# Editing an antibody Fv against a cyclophilin-like domain

The target was a cyclophilin-like domain-containing protein from Coriobacteriia.

Target sequence: MTTIKLVFGNTEVFAQPNDSQTAKAFAEKLPVTIPVGGTGIDFCGRMPFALPYDEADVHSGWVNGDVNYNPHGGWFAVLYGDEEHSGRYGDQVVMGRIEGSELAKVQSLDGDFDLRIELA

Starting Fv, with heavy (H:) and light (L:) chains each numbered sequentially: VH: QVQLVQSGAEVKKPGSSVKVSCKASGYTFIYDWMSWVRQAPGQGLEWIGGIFPLNGKANYNAKFQGRVTITVDKSTTTAYMELSSLRSEDTAVYFCARNDHLHSPHELRVWGQGTTVTVSS VL: DIQMTQSPSSLSASVGDRVTITCKASQSVYGYVAWYQQKPGKAPKFLIYAASHRASGVPDRFSGSGSGTDFTLTISSLQPEDFATYFCQQDYRRSSTFGQGTKLEIK

This is the structural model for those sequences.
């Protein structure tokens, strides 16, 4: 079972990738460092590479804990808030999900990070 | 039609503060980033910061951290940028600008008309 | 901060000319560069994003290219309304930065 580790400064957060071609391609690019910024409902930043995806996997909205790719803008995102109003935001491809007990760690973080992402 | 209408020109003394307003209309205000950019006379553009009105979360250029506060009033669909401890080099035109994407606060698609702030002794 | 350096600072050209403006980043911004047009006394207008994608309503004569550190904006056949100042912007880091501008004047 593959686990992805997200390192926000001194805070380590674990996520489970799914079986999509996008998640598999992302895992092959690890380790990677992505400059991300907190928006109050996610941490997001520009991917330094494009990932393959199925158009059928592109959707609107998220579940808190989702680790997503946005193919049209090249975004990486860790979504942690406001899932009930997320439906207005399209361009989401789920690559994985933060483990349930780990979500509170992300929700307690604020600011910008050079996020280190690696296979655990 | 999306419009951003800014408050009028300001003349300020060094050491004082200025608060510029940006009234938004023609879209659902709380779902779009609002950013502030300035332009000194004869100079380029400098991003100051932005705010996500849904939750009031603001992000700032580190150069301005500690001197700038960006806020919104959801009931009046108005964004504010307050810059304190003004110096002569803060003389500039200040713009608000909107982006309709959660993740792209820097793709500045619609701009206000600009507010000239002059700092002189 | 990532420095964005534009070349040239200004240029003169005639209607119908092909014009190229360059932008160099002090470190890789991959493909995350935007371009803006600004006329005197006006706010900037969004032209190009992600190095090469035209914003809605931008004429086909505007095109962008580049990756890594080297980027270009090309206007294939200048029109009278294209005389303006053009700015590049890196959109890779959250502390976004602009180039100093390139003033395009009528010859």
């Amino acid at each position: 079972m593959t686990t992805i580790k997200l390192v926000f400064g001194n805070t380590e957060v674990f996520a489970q990738p799914n079986d999509s071609q996008t998640a598999k391609a992302f895992a092959e690019k690890l380790p990677v460092t992505i400059p991300v910024g907190g928006t109050g409902i996610d941490f997001c930043g520009r991917m330094p590479f494009a990932l393959p995806y199925d158009e059928a996997d592109v959707h609107s909205g998220w579940v808190n804990g989702d680790v997503n790719y946005n193919p049209h803008g090249g975004w990486f995102a860790v979504l942690y808030g406001d899932e009930e109003h997320s439906g207005r935001y399209g361009d989401q491809v789920v690559m994985g999900r933060i483990e349930g007990s780990e979500l509170a760690k992300v929700q307690s973080l604020d600011g910008d990070f050079d996020l280190r992402i690696e296979l655990a | 039609q999306v419009q951003l209408v800014q408050s009028g020109a300001e003349v300020k003394k060094p050491g004082s503060s200025v608060k510029v307003s940006c009234k938004a209309s023609g879209y659902t205000f709380i779902y779009d980033w609002m950013s502030w950019v300035r332009q000194a006379p004869g100079q380029g553009l400098e991003w100051i910061g932005g705010i996500f009105p849904l939750n009031g979360k603001a992000n700032y250029n580190a150069k301005f951290q500690g001197r700038v506060t960006i806020t919104v009033d959801k009931s009046t669909t108005t964004a504010y940028m307050e810059l304190s401890s003004l110096r002569s080099e803060d003389t500039a035109v200040y713009f608000c600008a909107r982006n309709d994407h959660l993740h792209s606060p820097h793709e500045l698609r619609v701009w206000g008309q600009g507010t000239t702030v002059t700092v002189s002794s | 901060d990532i420095q964005m350096t534009q070349s040239p600072s200004s240029l003169s050209a005639s209607v119908g000319d092909r014009v190229t403006i360059t932008c160099k980043a002090s470190q890789s911004v991959y493909g995350y560069v935007a371009w803006y047009q600004q006329k005197p006394g006006k706010a900037p207008k969004f032209l190009i994003y992600a190095a090469s994608h035209r914003a809605s309503g931008v004429p086909d004569r505007f095109s962008g290219s580049g990756s890594g550190t080297d980027f270009t904006l090309t206007i294939s056949s200048l029109q009278p309304e294209d005389f303006a100042t053009y700015f590049c912007q890196q959109d890779y880091r959250r502390s976004s930065t602009f180039g100093q501008g390139t003033k395009l004047e009528i010859k």

All structures and binding effects described here were computed, and none was tested by experiment.

## Round 1: H:F52Y, H:S104T, L:R94S

These three edits were computed to be strongly unfavorable, and the starting design remained the incumbent. H:Phe52 had rested against target Ile41, H:Ser104 against target Trp75, and L:Arg94 against target Gly37. The variant could not be placed reliably on the target. The added hydroxyl or methyl may have crowded the interface, or the shorter L:Ser94 may have left a gap, but these effects could not be separated.

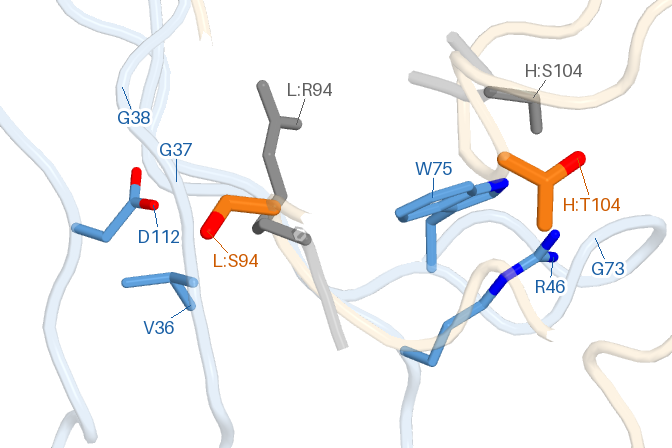
L:R94S and H:S104T overlaid on the incumbent's pose, with old side chains gray, new ones orange, and target residues including Gly37 and Trp75 blue. The close-ups each come from a single predicted structure, whose polar contacts are dashed; the text follows the consensus of the predictions, so the two can differ.

## Round 2: H:E107S, L:Y32K, L:R94K

The computed effect was again strongly unfavorable, and the edits were dropped. H:Glu107 had formed a salt bridge with target Arg46. L:Tyr32 had lain against target Arg46 and Met47 while hydrogen-bonding to the backbones of Met47 and Gly74. No dependable binding geometry emerged for the variant. Removing an acid and adding a lysine beside the same arginine plausibly turned attraction into repulsion.

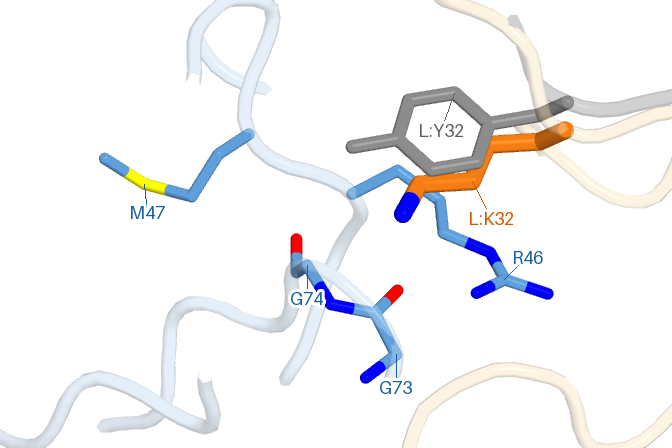
L:Y32K overlaid on the incumbent's pose, beside target Arg46, Met47 and Gly74.

## Round 3: H:S104R

This edit was computed to be unfavorable and was not kept. The arginine traded serine's contact with target Trp75 for a salt bridge to target Asp91. Its neighbors adjusted: H:His103 and H:Pro105 made new contacts with Trp75, while H:Leu102 lost target Trp62 and gained Thr39. The new charge pair apparently did not repay the cost of accommodating a much longer side chain.

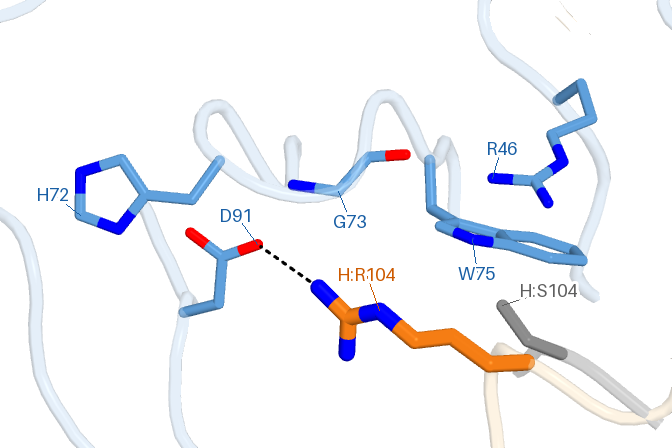
H:S104R with target Arg46, Trp75 and Asp91.

## Round 4: H:K57T, L:Y30H, L:Y92K

Computed to be unfavorable, this set left the incumbent in place. H:Thr57 lost the lysine's salt bridge to target Asp110 and only grazed Thr39. L:His30 scarcely reached target Pro48, where tyrosine had packed, and L:Lys92 gave up target Pro35 and Arg46. Further light-chain packing was lost, although H:Tyr31 gained a hydrogen bond to target His85. Tyrosine rings sit well against prolines, so both lost packing and the broken charge pair may have contributed.

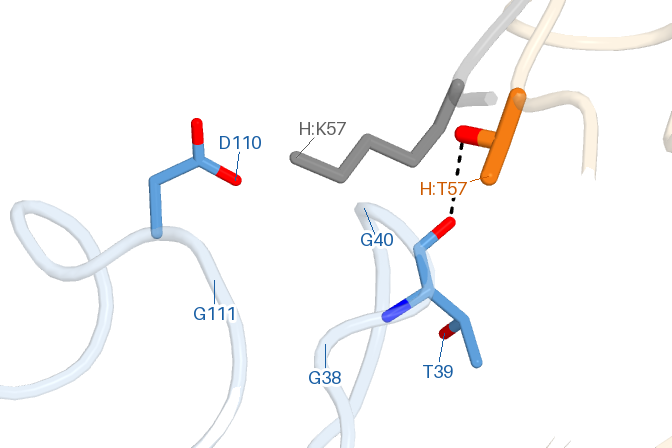
H:K57T with target Thr39 and Asp110.

## Round 5: H:H103D

The edit was computed to be roughly neutral, so the incumbent kept its histidine. H:His103 had hydrogen-bonded to target Asp42 and Asn70. Aspartate lost those bonds and brought a like charge near Asp42, yet still lay against target Cys44 and Trp75. The contacts did not explain why this cost so little.

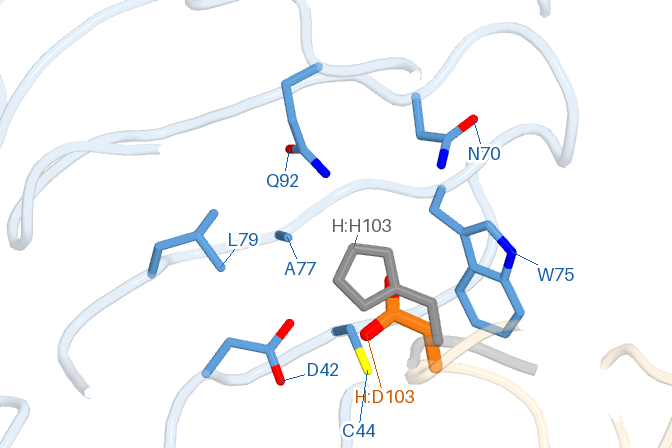
H:H103D among target Asp42, Cys44, Asn70 and Trp75.

## Round 6: H:N55D, H:K57S, H:S104G

This combination was discarded after being computed to be strongly unfavorable. In the incumbent, H:Asn55 brushed target Thr39 and Gly40, H:Lys57 paired with target Asp110, and H:Ser104 touched target Trp75. The variant's placement was too uncertain to assign contacts. A more negative CDR-H2 may have suited the Asp110 region poorly, and glycine may have loosened CDR-H3.

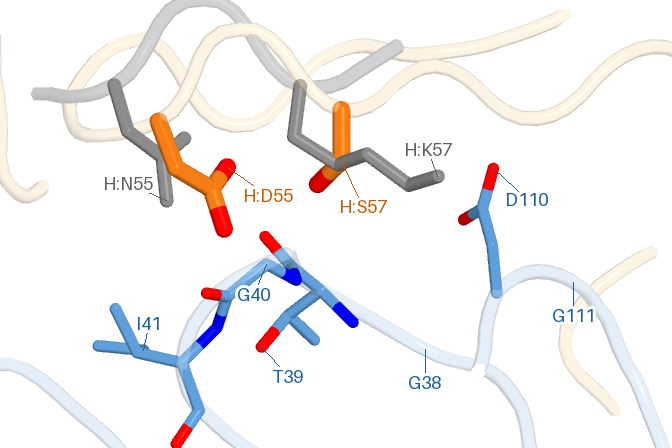
H:K57S and H:N55D overlaid on the incumbent's pose, near target Thr39, Gly40 and Asp110.

## Round 7: H:K57T, H:L102T

The pair was computed to be highly unfavorable and was set aside. It removed the lysine that bridged to target Asp110 and put a small polar residue where H:Leu102 had met target Ile41, Trp62 and Tyr89. No trustworthy complex was obtained, so the loss could have come from the charge, the hydrophobic packing or both.

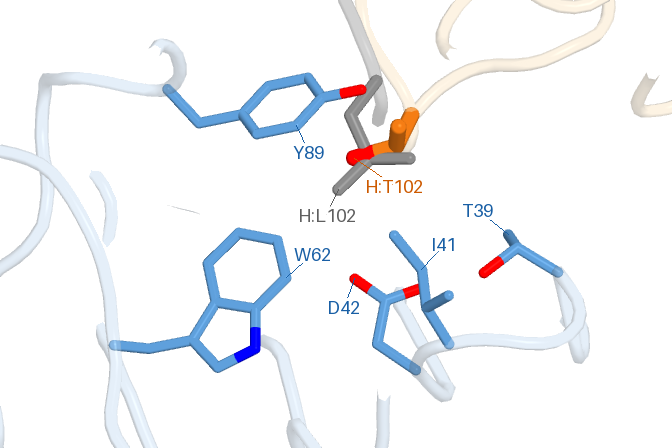
H:L102T with target Ile41, Trp62 and Tyr89.

## Round 8: H:N55T

This edit was computed to be favorable and entered the incumbent. Whereas asparagine had only skimmed target Thr39 and Gly40, threonine settled against both and hydrogen-bonded to the Thr39 backbone. Its compact, branched side chain carries a hydroxyl and a methyl, which probably suited a loop whose backbone is left accessible by glycine.

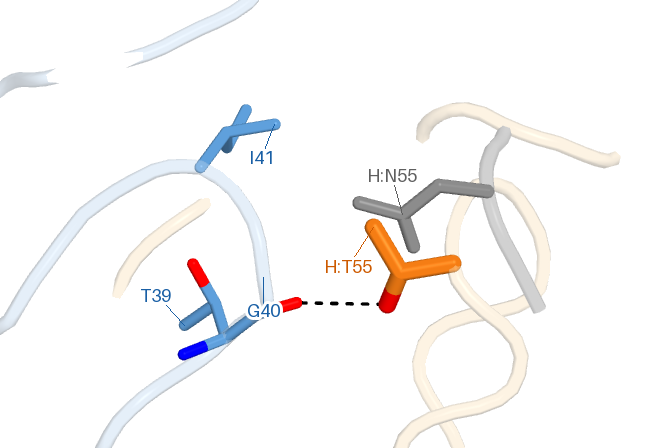
H:N55T beside target Thr39, Gly40 and Ile41.

## Round 9: H:Y31L

Leucine here was computed to be unfavorable, and tyrosine stayed. In the incumbent, H:Tyr31 spanned target His85, Arg88 and Tyr89. Leucine kept the latter two contacts and the backbone hydrogen bond to Tyr89, but missed His85. Elsewhere, L:Arg93 came away from target Pro35. The longer aromatic side chain likely covered this partly helical patch more fully.

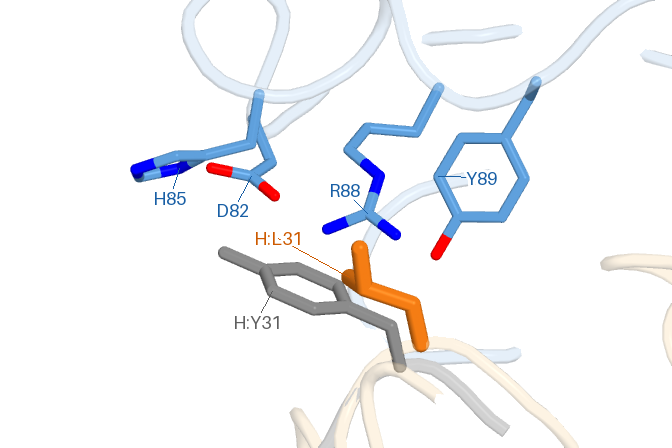
H:Y31L with target His85, Arg88 and Tyr89.

## Round 10: H:L54H, L:Y32V

Together these were computed to be strongly unfavorable, and neither was retained. H:His54 exchanged leucine's contact with target Ile41 for packing and a hydrogen bond with Asp82. L:Val32 still touched target Arg46, but lost the Met47 packing and the bonds to the Met47 and Gly74 backbones. L:Asp91 also lost its backbone hydrogen bond to target Arg46. Valine lacks tyrosine's reach and hydroxyl, making it a plausible cause, though it was not tested alone.

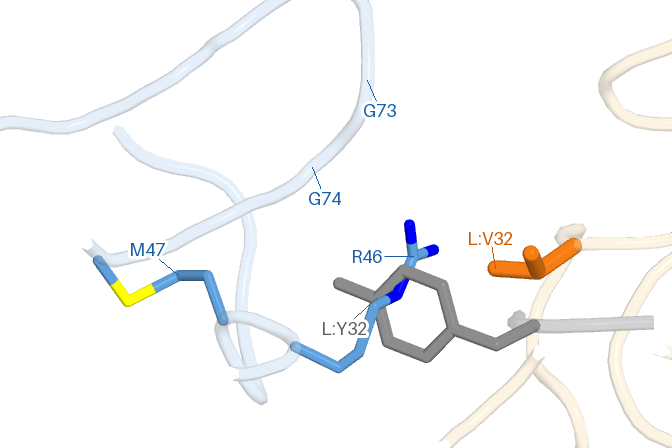
L:Y32V with target Arg46, Met47 and Gly74.

## Round 11: H:T28D, H:L102P

The computed outcome was favorable, and both edits joined H:N55T in the incumbent. H:Asp28 formed a salt bridge with target Arg88, which threonine had hardly reached. H:Pro102 kept leucine's contact with target Tyr89 but released Ile41 and Trp62, while H:His101 gained a hydrogen bond to target Trp75. The benefit could have come from the charge pair, a loop stiffened by proline, or both.

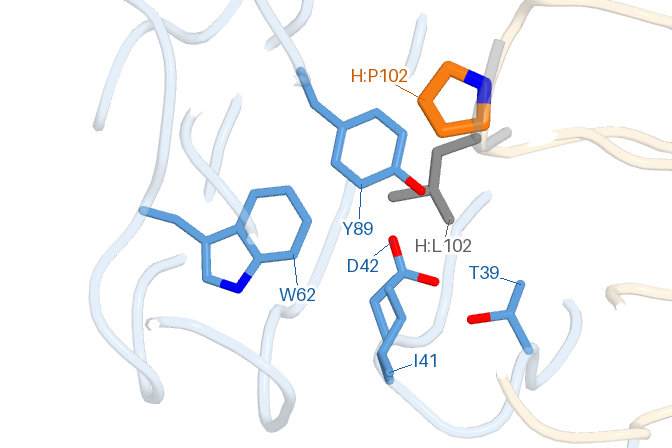
H:L102P with target Ile41, Trp62 and Tyr89.

## Round 12: H:Y31V, H:W33R, L:Y30W

This trio was computed to be strongly unfavorable, leaving the incumbent unchanged. H:Val31 lost the contact with target His85 and the backbone hydrogen bond to Tyr89. H:Arg33 only grazed target Thr39, where tryptophan had packed, whereas L:Trp30 still covered target Pro48. The bridge from H:Asp28 to target Arg88 also disappeared, as did the contacts of H:His101 with target Trp75. Shortening H:Tyr31 may have hurt as in round 9, but the disruption was wider.

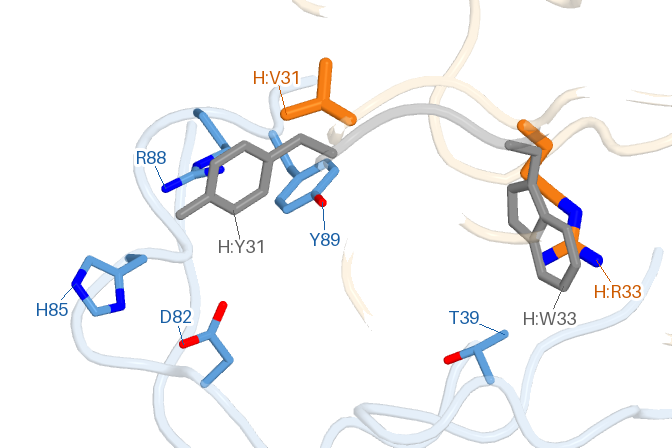
H:Y31V and H:W33R with target Thr39, His85, Arg88 and Tyr89.

## Round 13: L:R94W

The computed effect was essentially neutral, and the edit was not adopted. Arginine had rested on target Gly37. Tryptophan also reached target Val36, Thr39 and Cys44 and hydrogen-bonded to the Cys44 backbone, while H:Asn59 gained a hydrogen bond to target Asp112. Why the broader footprint brought no benefit was unclear from the contacts.

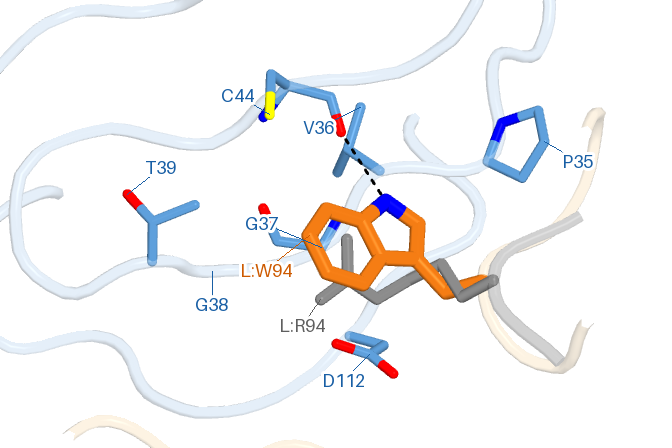
L:R94W with target Val36, Gly37, Thr39 and Cys44.

## Round 14: H:W33Y, H:L54K, L:R94W

These edits were computed to be favorable, and all three were carried forward. H:Lys54 replaced leucine's packing against target Ile41 and Asp82 with a salt bridge to Asp82. H:Tyr33 gave up tryptophan's contact with target Thr39. L:Trp94 again covered target Gly37, Thr39 and Cys44 and bonded to the Cys44 backbone. H:Asn59 gained hydrogen bonds to target Asp112 and the Gly38 backbone, while H:Lys57 left Gly38 and H:His101 left target Trp75.

Because L:R94W alone had been neutral, the gain probably required at least one heavy-chain edit. Lysine complements an aspartate better than leucine does, and the smaller H:Tyr33 may have made room for L:Trp94 near target Thr39.

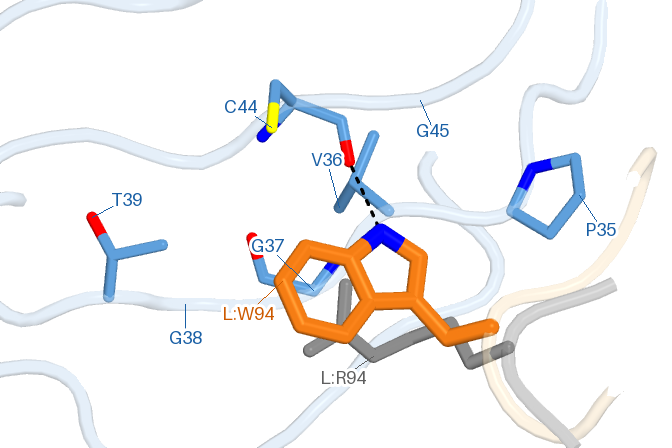
L:R94W with target Gly37, Thr39 and Cys44.

## The final design: H:T28D, H:W33Y, H:L54K, H:N55T, H:L102P, L:R94W

The round 14 design was the best overall. It was computed to be far more favorable than the start, and its interface was modeled with confidence.

Final Fv: VH: QVQLVQSGAEVKKPGSSVKVSCKASGYDFIYDYMSWVRQAPGQGLEWIGGIFPKTGKANYNAKFQGRVTITVDKSTTTAYMELSSLRSEDTAVYFCARNDHPHSPHELRVWGQGTTVTVSS VL: DIQMTQSPSSLSASVGDRVTITCKASQSVYGYVAWYQQKPGKAPKFLIYAASHRASGVPDRFSGSGSGTDFTLTISSLQPEDFATYFCQQDYRWSSTFGQGTKLEIK

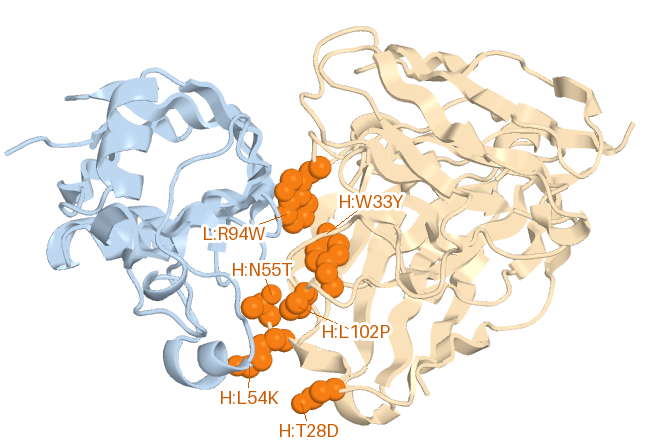
The final complex, with the target pale blue, the binder pale orange, and side chains that differ from the start as orange spheres.

## What this target wants from a binder

The predictions favored opposite charges for the target's charged side chains. Acids at H:107 and L:91 met target Arg46, and an acid at H:28 met Arg88. Basic residues at H:54, H:57 and L:93 met target Asp82, Asp110 and Asp114, respectively. None of these pairs was tested in isolation.

Aromatic residues carried much of the modeled packing: H:Tyr31 across target His85, Arg88 and Tyr89, H:Phe52 on target Thr39 and Ile41, and L:Tyr30 and L:Tyr92 on target Pro48 and Pro35. L:Tyr32 combined packing with hydrogen bonds to the target backbone. Single edits gave the clearest preferences, namely threonine over asparagine at H:55, tyrosine over leucine at H:31, and serine over arginine at H:104. H:Tyr33, H:Pro102 and L:Trp94 improved the predictions only as parts of combinations, and H:103 tolerated either histidine or aspartate.

The predictions argued against shortening H:Tyr31 or placing a long side chain at H:104. Every variant that replaced H:Lys57 or L:Tyr32 was also computed to be unfavorable, though always alongside other edits. An extra salt bridge or a larger contact patch did not by itself ensure better predicted binding.